# Designing a nanobody against the RelE toxin

The target was RelE from Actinomycetes, the mRNA-degrading endonuclease of the RelBE toxin-antitoxin system.

Target sequence: MSDERLWRVELTSPAIRDLGRIPPRYASAIVEFLTAVLPIDPPRMGKPMHNELEGLQGARRGDYRVLYRIDQEQNALFVIRIDHCGRIYRTR

The site combined a target strand, V9 to L11, with a mostly helical surface presenting hydrophobic I16, L19 and V31 among polar residues such as S28, E32 and T35.

Starting nanobody: EVKLVESGGGLVQPGGSLRLSCAASGSVSDIIFRGWYRQTPGKQRDLVADIFINDRTYYGDSVKGRFTISRDNTKNTVYLQMNSLKPEDTAVYYCYGTGRNVRKYWGQGTQVTVSS

This is the structural model for those sequences.
């Protein structure tokens, strides 16, 4: 029987552009995380975000954070952004 | 749906060169990066090379400096130029693509044999 627990994953255009700016070996590892790990249990693989990111989930793969939205009705998750974890504040 | 077809494999002597091609058809606009894996009997597939939508590339350690991945977007085709071939490069080479839905699409494979 097919794996009904797996969520459909979709990359938004901003997330695709983010991947294009990430060093290739890390981008490849992030995509493997998106295909093999995150779809198993998206609510548990990340944690809720707060403030202006309310309603999104954040999950880590190495030094990078994957921001995604869970859509229960579609049984899907949408990757919104992929950025470096150390960029919490504005750059100088 | 995306379909991938490899070509260009064959028999070559050590030190020789081959160029593999991977033509894509179908919903190709959904592909965000493409690449090549290879597999010897009884072993898992090993990553050979990736090319991302912005032409950034990544190579497995055992082929870096000898293999070059490139693409021609007008033909929806990705190439793997293999130089300085060694017997340990003998394998079935599979092209693949990854879509924005993060699904991987695989070709049927092309045999490369490096033997004197």

Every structure and binding outcome here was computed rather than measured. Numbering is sequential along each chain and follows no antibody scheme. All mutations were in the nanobody's binding loops (CDRs), and each candidate was built on the working design, the best so far.

## I53Y, Y58N and N101S

Initially, I53 grazed target I16, Y58 rested on target P24 and R25, and N101 brushed target V9 and E10. Mutating all three gave a candidate predicted to bind better, which became the working design.

Y53 packed against target I16 and G20 and hydrogen-bonded to the I16 backbone. N58 kept its neighbours and added a hydrogen bond to target S28, while S101 stayed peripheral. Binder R100 also gained packing against target L11. The new contacts probably helped, although no mutation was isolated.

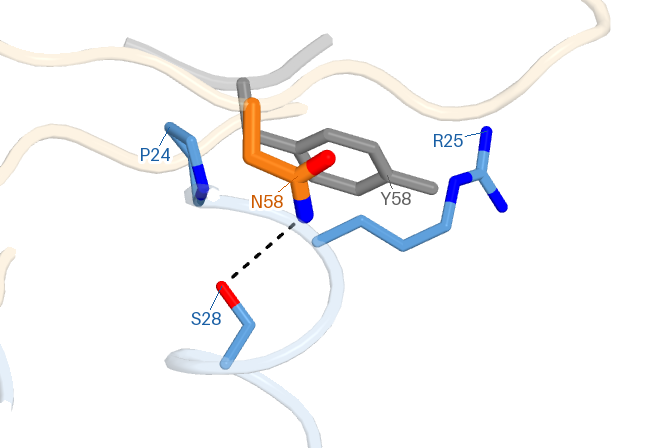
Y58N, with the old side chain gray, the new one orange, and target P24, R25 and S28 blue. The close-ups each come from a single predicted structure, whose polar contacts are dashed; the text counts only contacts that most of the models share.

## N54T and R56L

In CDR2, N54 hydrogen-bonded to the target backbone at G20, while R56 bonded to it from G20 to I22 and lay against target P24. This pair was predicted to bind worse and was dropped. No reliable pose emerged, although leucine's side chain cannot replace arginine's hydrogen bonds.

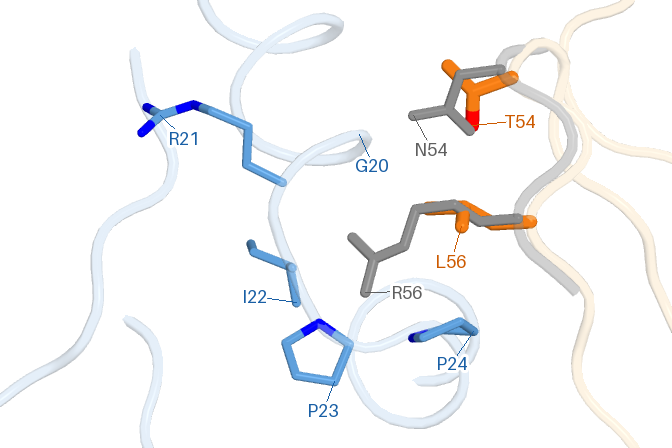
N54T and R56L beside target G20 to P24.

## T98V and V102A

In CDR3, T98 touched target V31, and V102 covered target V9, L11, L34 and T35. Predicted binding improved, and both mutations were carried forward.

V98 reached target V31 and T35, whereas A102 retained only target V9. Binder R100 lost its packing and one hydrogen bond with target L11. Replacing threonine's hydroxyl with a methyl may have suited this largely nonpolar patch enough to outweigh those losses.

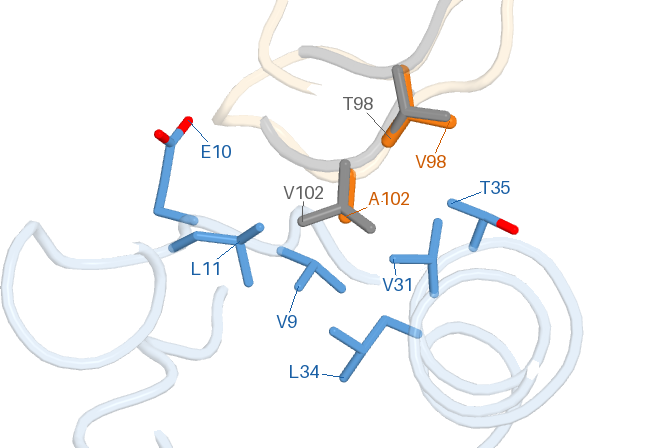
T98V and V102A near target V9, L11, V31, L34 and T35.

## I32V and N54L

I32 in CDR1 leaned on target I16, and N54 bonded to the target G20 backbone. The candidate was predicted to bind far worse and was discarded. V32 scarcely reached target I16, L54 found no stable partner, and binder F52 shifted from target L19 toward P24 and S28. Either the lost packing or the lost hydrogen bond could have been responsible.

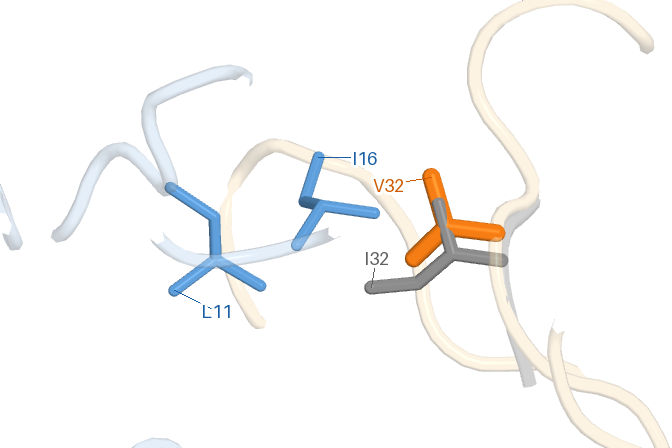
I32V near target L11 and I16.

## G99R

G99 lay at the edge of contact with target L11. With arginine there, predicted binding was essentially unchanged, so glycine stayed. Binder R100 regained a hydrogen bond to target L11, but R99 made no lasting contact, suggesting that its long side chain had little to do.

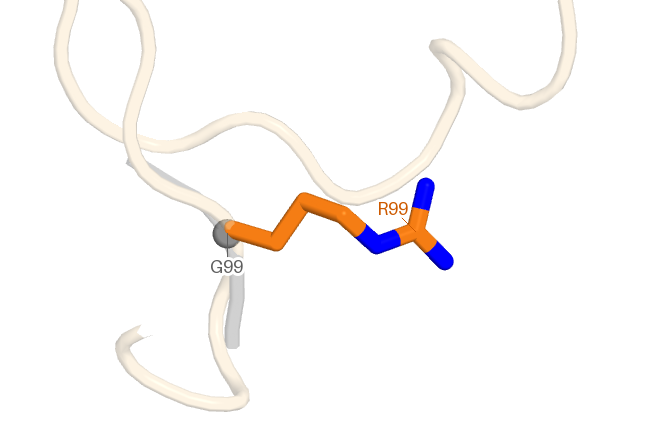
G99R, with no target residue close enough to draw.

## R56N

R56 bonded to the backbone of target G20, R21 and I22 and touched P24. Asparagine was predicted to bind about equally well, and the working design kept arginine. N56 preserved the target G20 bond and P24 packing, implying that arginine's additional bonds were dispensable.

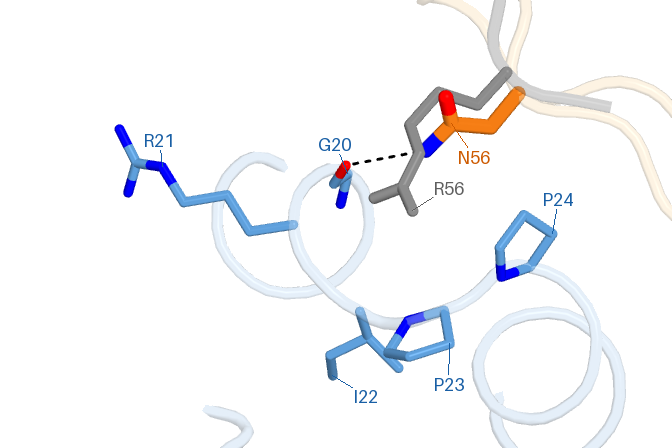
R56N alongside target G20 to P24.

## F52W and R56N

F52 sat against target L19 and V31, while R56 held the target backbone around G20. Together the mutations were predicted to bind far worse, and neither was kept. No dependable pose was available. Since R56N alone had been neutral, suspicion fell on tryptophan, which may have been too bulky.

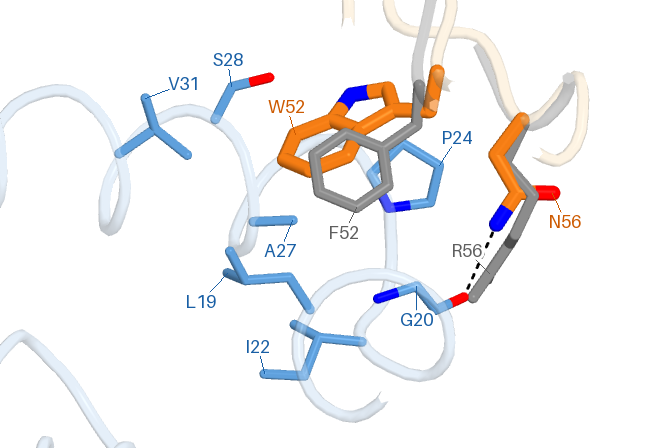
F52W and R56N with target L19, G20, P24, S28 and V31.

## N54P and A102G

N54 supplied its bond to target G20, and A102 contacted target V9. Predicted binding fell sharply, leaving the working design unchanged. The pose was too uncertain to interpret, but proline cannot donate asparagine's hydrogen bond, and glycine removes a methyl group while loosening the backbone.

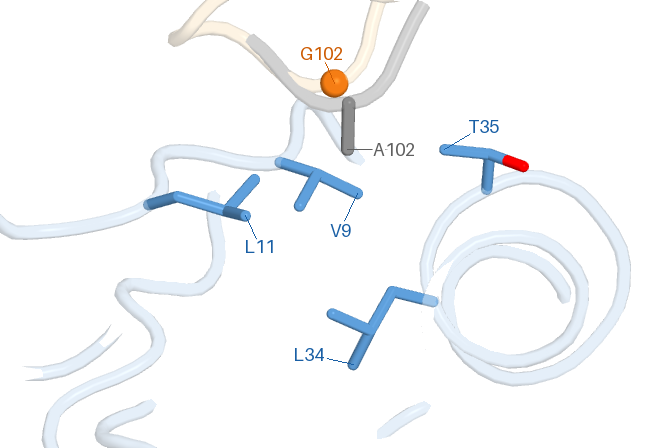
A102G near target V9, L11, L34 and T35.

## V98I

V98 nestled against target V31 and T35. Isoleucine, just one carbon larger, was predicted to bind far worse and was rejected. It touched the same residues, so the contacts did not explain the drop; a tight limit on space is one possibility.

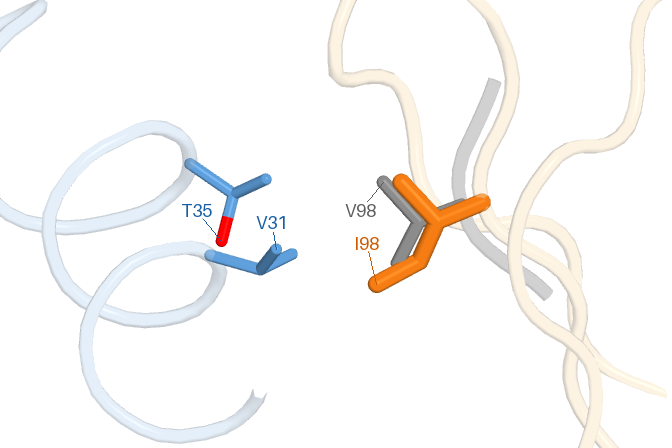
V98I beside target V31 and T35.

## F33M and F52P

F33 contacted target S28 and V31, and F52 contacted target L19 and V31. Replacing both rings made predicted binding far worse, so both stayed. M33 kept only target V31, P52 touched target P24 instead, and binder V98 lost target T35. The hydrophobic centre of the interface had probably been disrupted.

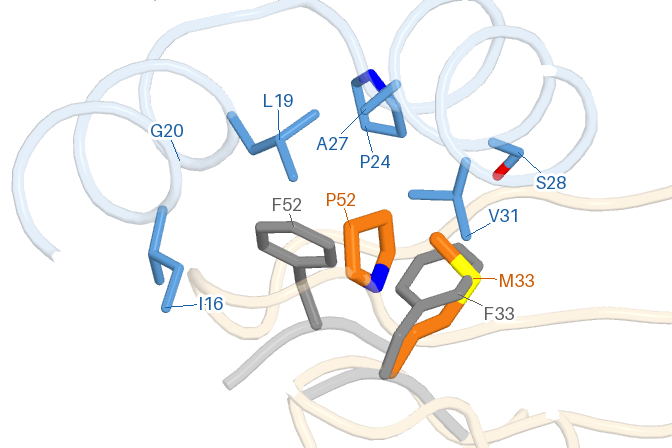
F33M and F52P with target L19, P24, S28 and V31.

## V98L

Leucine replaced the valine that spanned target V31 and T35. This candidate was predicted to bind far worse and was set aside. L98 lost target T35, and binder F33 lost target S28. Together with isoleucine, this suggested that position 98 depended on size as well as hydrophobicity.

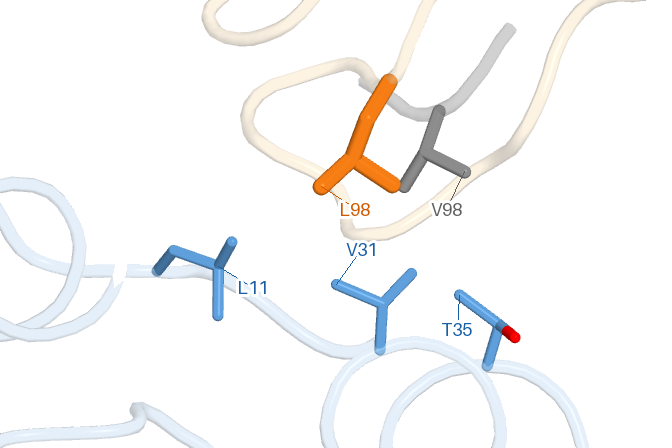
V98L near target L11, V31 and T35.

## A102M and K104H

A102 touched target V9, and K104 formed a salt bridge with target E32. The pair was predicted to bind far worse, gave no trustworthy pose and was dropped. Histidine, shorter and usually uncharged, would replace lysine poorly, while methionine might have crowded its surroundings.

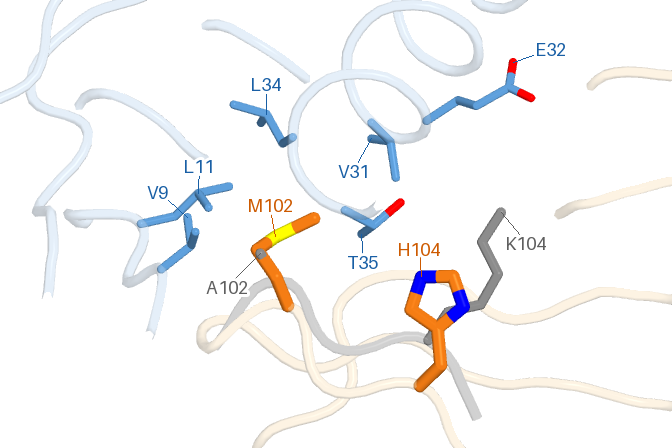
A102M and K104H with target V9, E32, L34 and T35.

## F33I, T57F and A102I

F33 lay against target S28 and V31, T57 skimmed target P24, and A102 met target V9. Predicted binding was worse, and none was adopted.

I33 retained only target V31, and F57 remained marginal. I102 added target L11, L34 and T35, but binder F52 lost target L19 and binder V98 lost target T35. Gains around position 102 apparently did not offset the losses elsewhere.

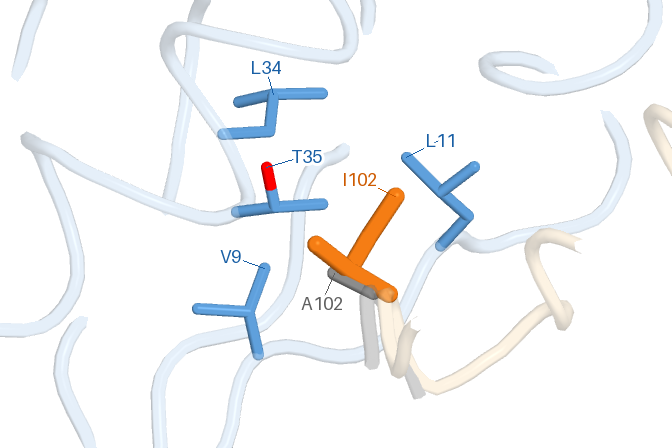
A102I beside target V9, L11, L34 and T35.

## N54G, S101N and A102V

N54 bonded to target G20, S101 grazed target V9 and E10, and A102 rested on target V9. This combination was predicted to bind far worse and was discarded.

V102 made broader contacts and N101 stayed marginal, but G54 had no stable partner. Binder F52, N58 and V98 lost their links to target L19, S28 and T35, respectively. Removing the N54 bond may have helped unsettle the interface.

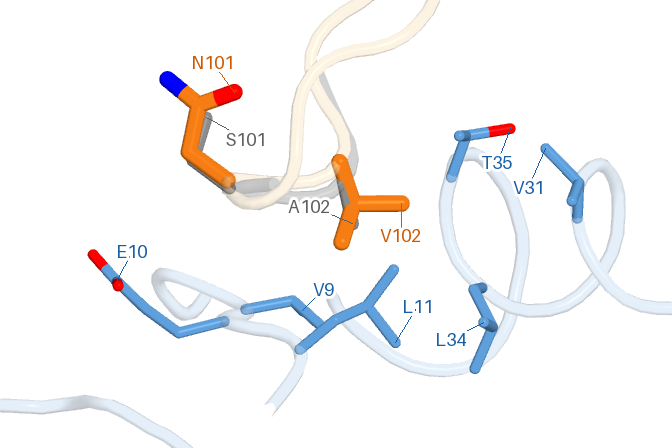
S101N and A102V near target V9, E10, L11, L34 and T35.

## F52L

The F52 ring bridged target L19 and V31. Leucine was predicted to bind better and entered the working design. L52 kept only target L19, binder K104 gained packing against target T35, and binder R56 lost its bond to target R21. A moderately sized aliphatic side chain may have fitted more comfortably than an aromatic ring while, unlike proline, still reaching L19.

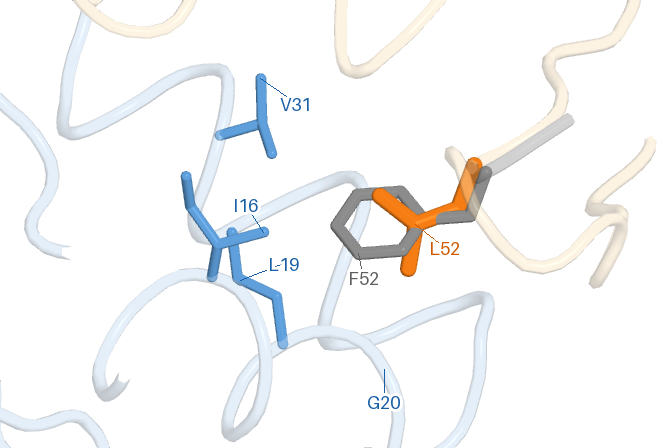
F52L with target I16, L19, G20 and V31.

## Y53L and A102V

Y53 packed against target I16 and G20 and bonded to the I16 backbone; A102 now touched target V9 and L34. Predicted binding became far worse, and the working design stood. V102 again spread its contacts, but L53 disengaged and binder L52 lost target L19. Losing tyrosine's ring and hydroxyl was a plausible cause, though valine could have contributed.

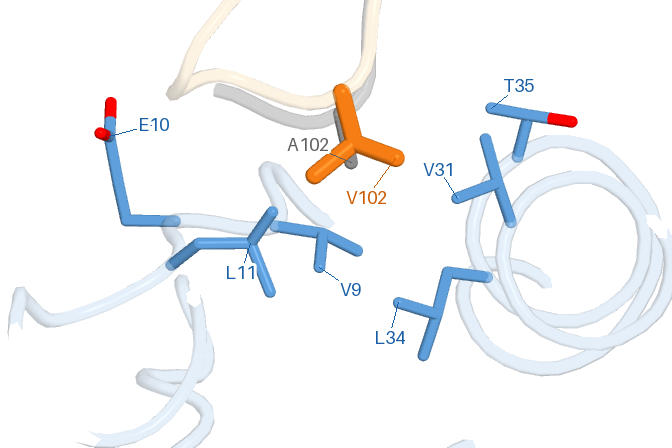
A102V beside target V9, L11, L34 and T35.

## R56N and G99T

R56 bonded to the backbone of target G20 and I22 and touched P24, while G99 hardly reached target L11. The candidate was predicted to bind better, and both mutations were kept.

N56 held target G20 and P24, and T99 had no consistent contact. Elsewhere, binder Y53 gained a bond to the target R17 backbone, R100 a salt bridge with target E10, and A102 packing against target T35. Threonine may have shaped CDR3 favorably, but it was never tested alone.

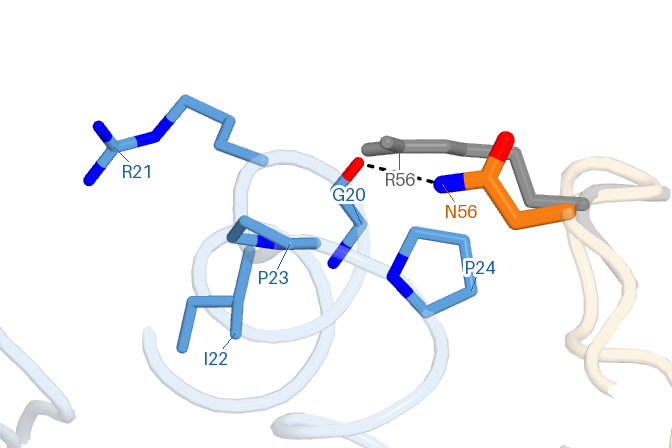
R56N next to target G20 to P24.

## The final design

That last candidate was the best overall and was predicted to bind far better than the start, with a confidently modelled interface. It carried F52L, Y58N, I53Y and R56N in CDR2, and T98V, G99T, N101S and V102A in CDR3.

Final sequence: EVKLVESGGGLVQPGGSLRLSCAASGSVSDIIFRGWYRQTPGKQRDLVADILYNDNTNYGDSVKGRFTISRDNTKNTVYLQMNSLKPEDTAVYYCYGVTRSARKYWGQGTQVTVSS

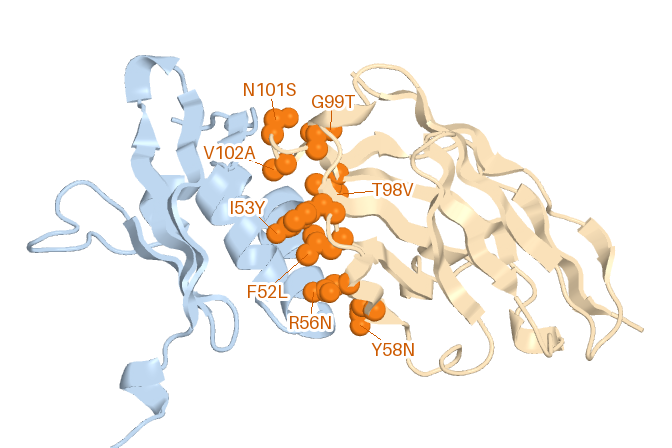
The final complex, with the target pale blue, the binder pale orange and the mutated side chains as orange spheres.

## What RelE wants from a binder

The predictions favor a closely fitted hydrophobic centre: binder I32 against target I16, F33 against target V31, leucine at 52 against target L19, and valine at 98 against target V31 and T35.

Around it, they favor side chains that hydrogen-bond to the target backbone, with binder Y53 addressing I16 and R17, N54 and N56 addressing G20, and R100 addressing L11. Polar binder D50 and N58 served target S28, while positively charged R100 and K104 paired with target E10 and E32.

The clearest things to avoid are isoleucine or leucine at binder position 98 and, probably, tryptophan at 52. Every candidate that replaced binder I32, F33, Y53, N54, A102 or K104 was also predicted to bind worse, though always with other mutations present. Overall, the predictions favor preserving these polar anchors and fitting the centre without extra bulk.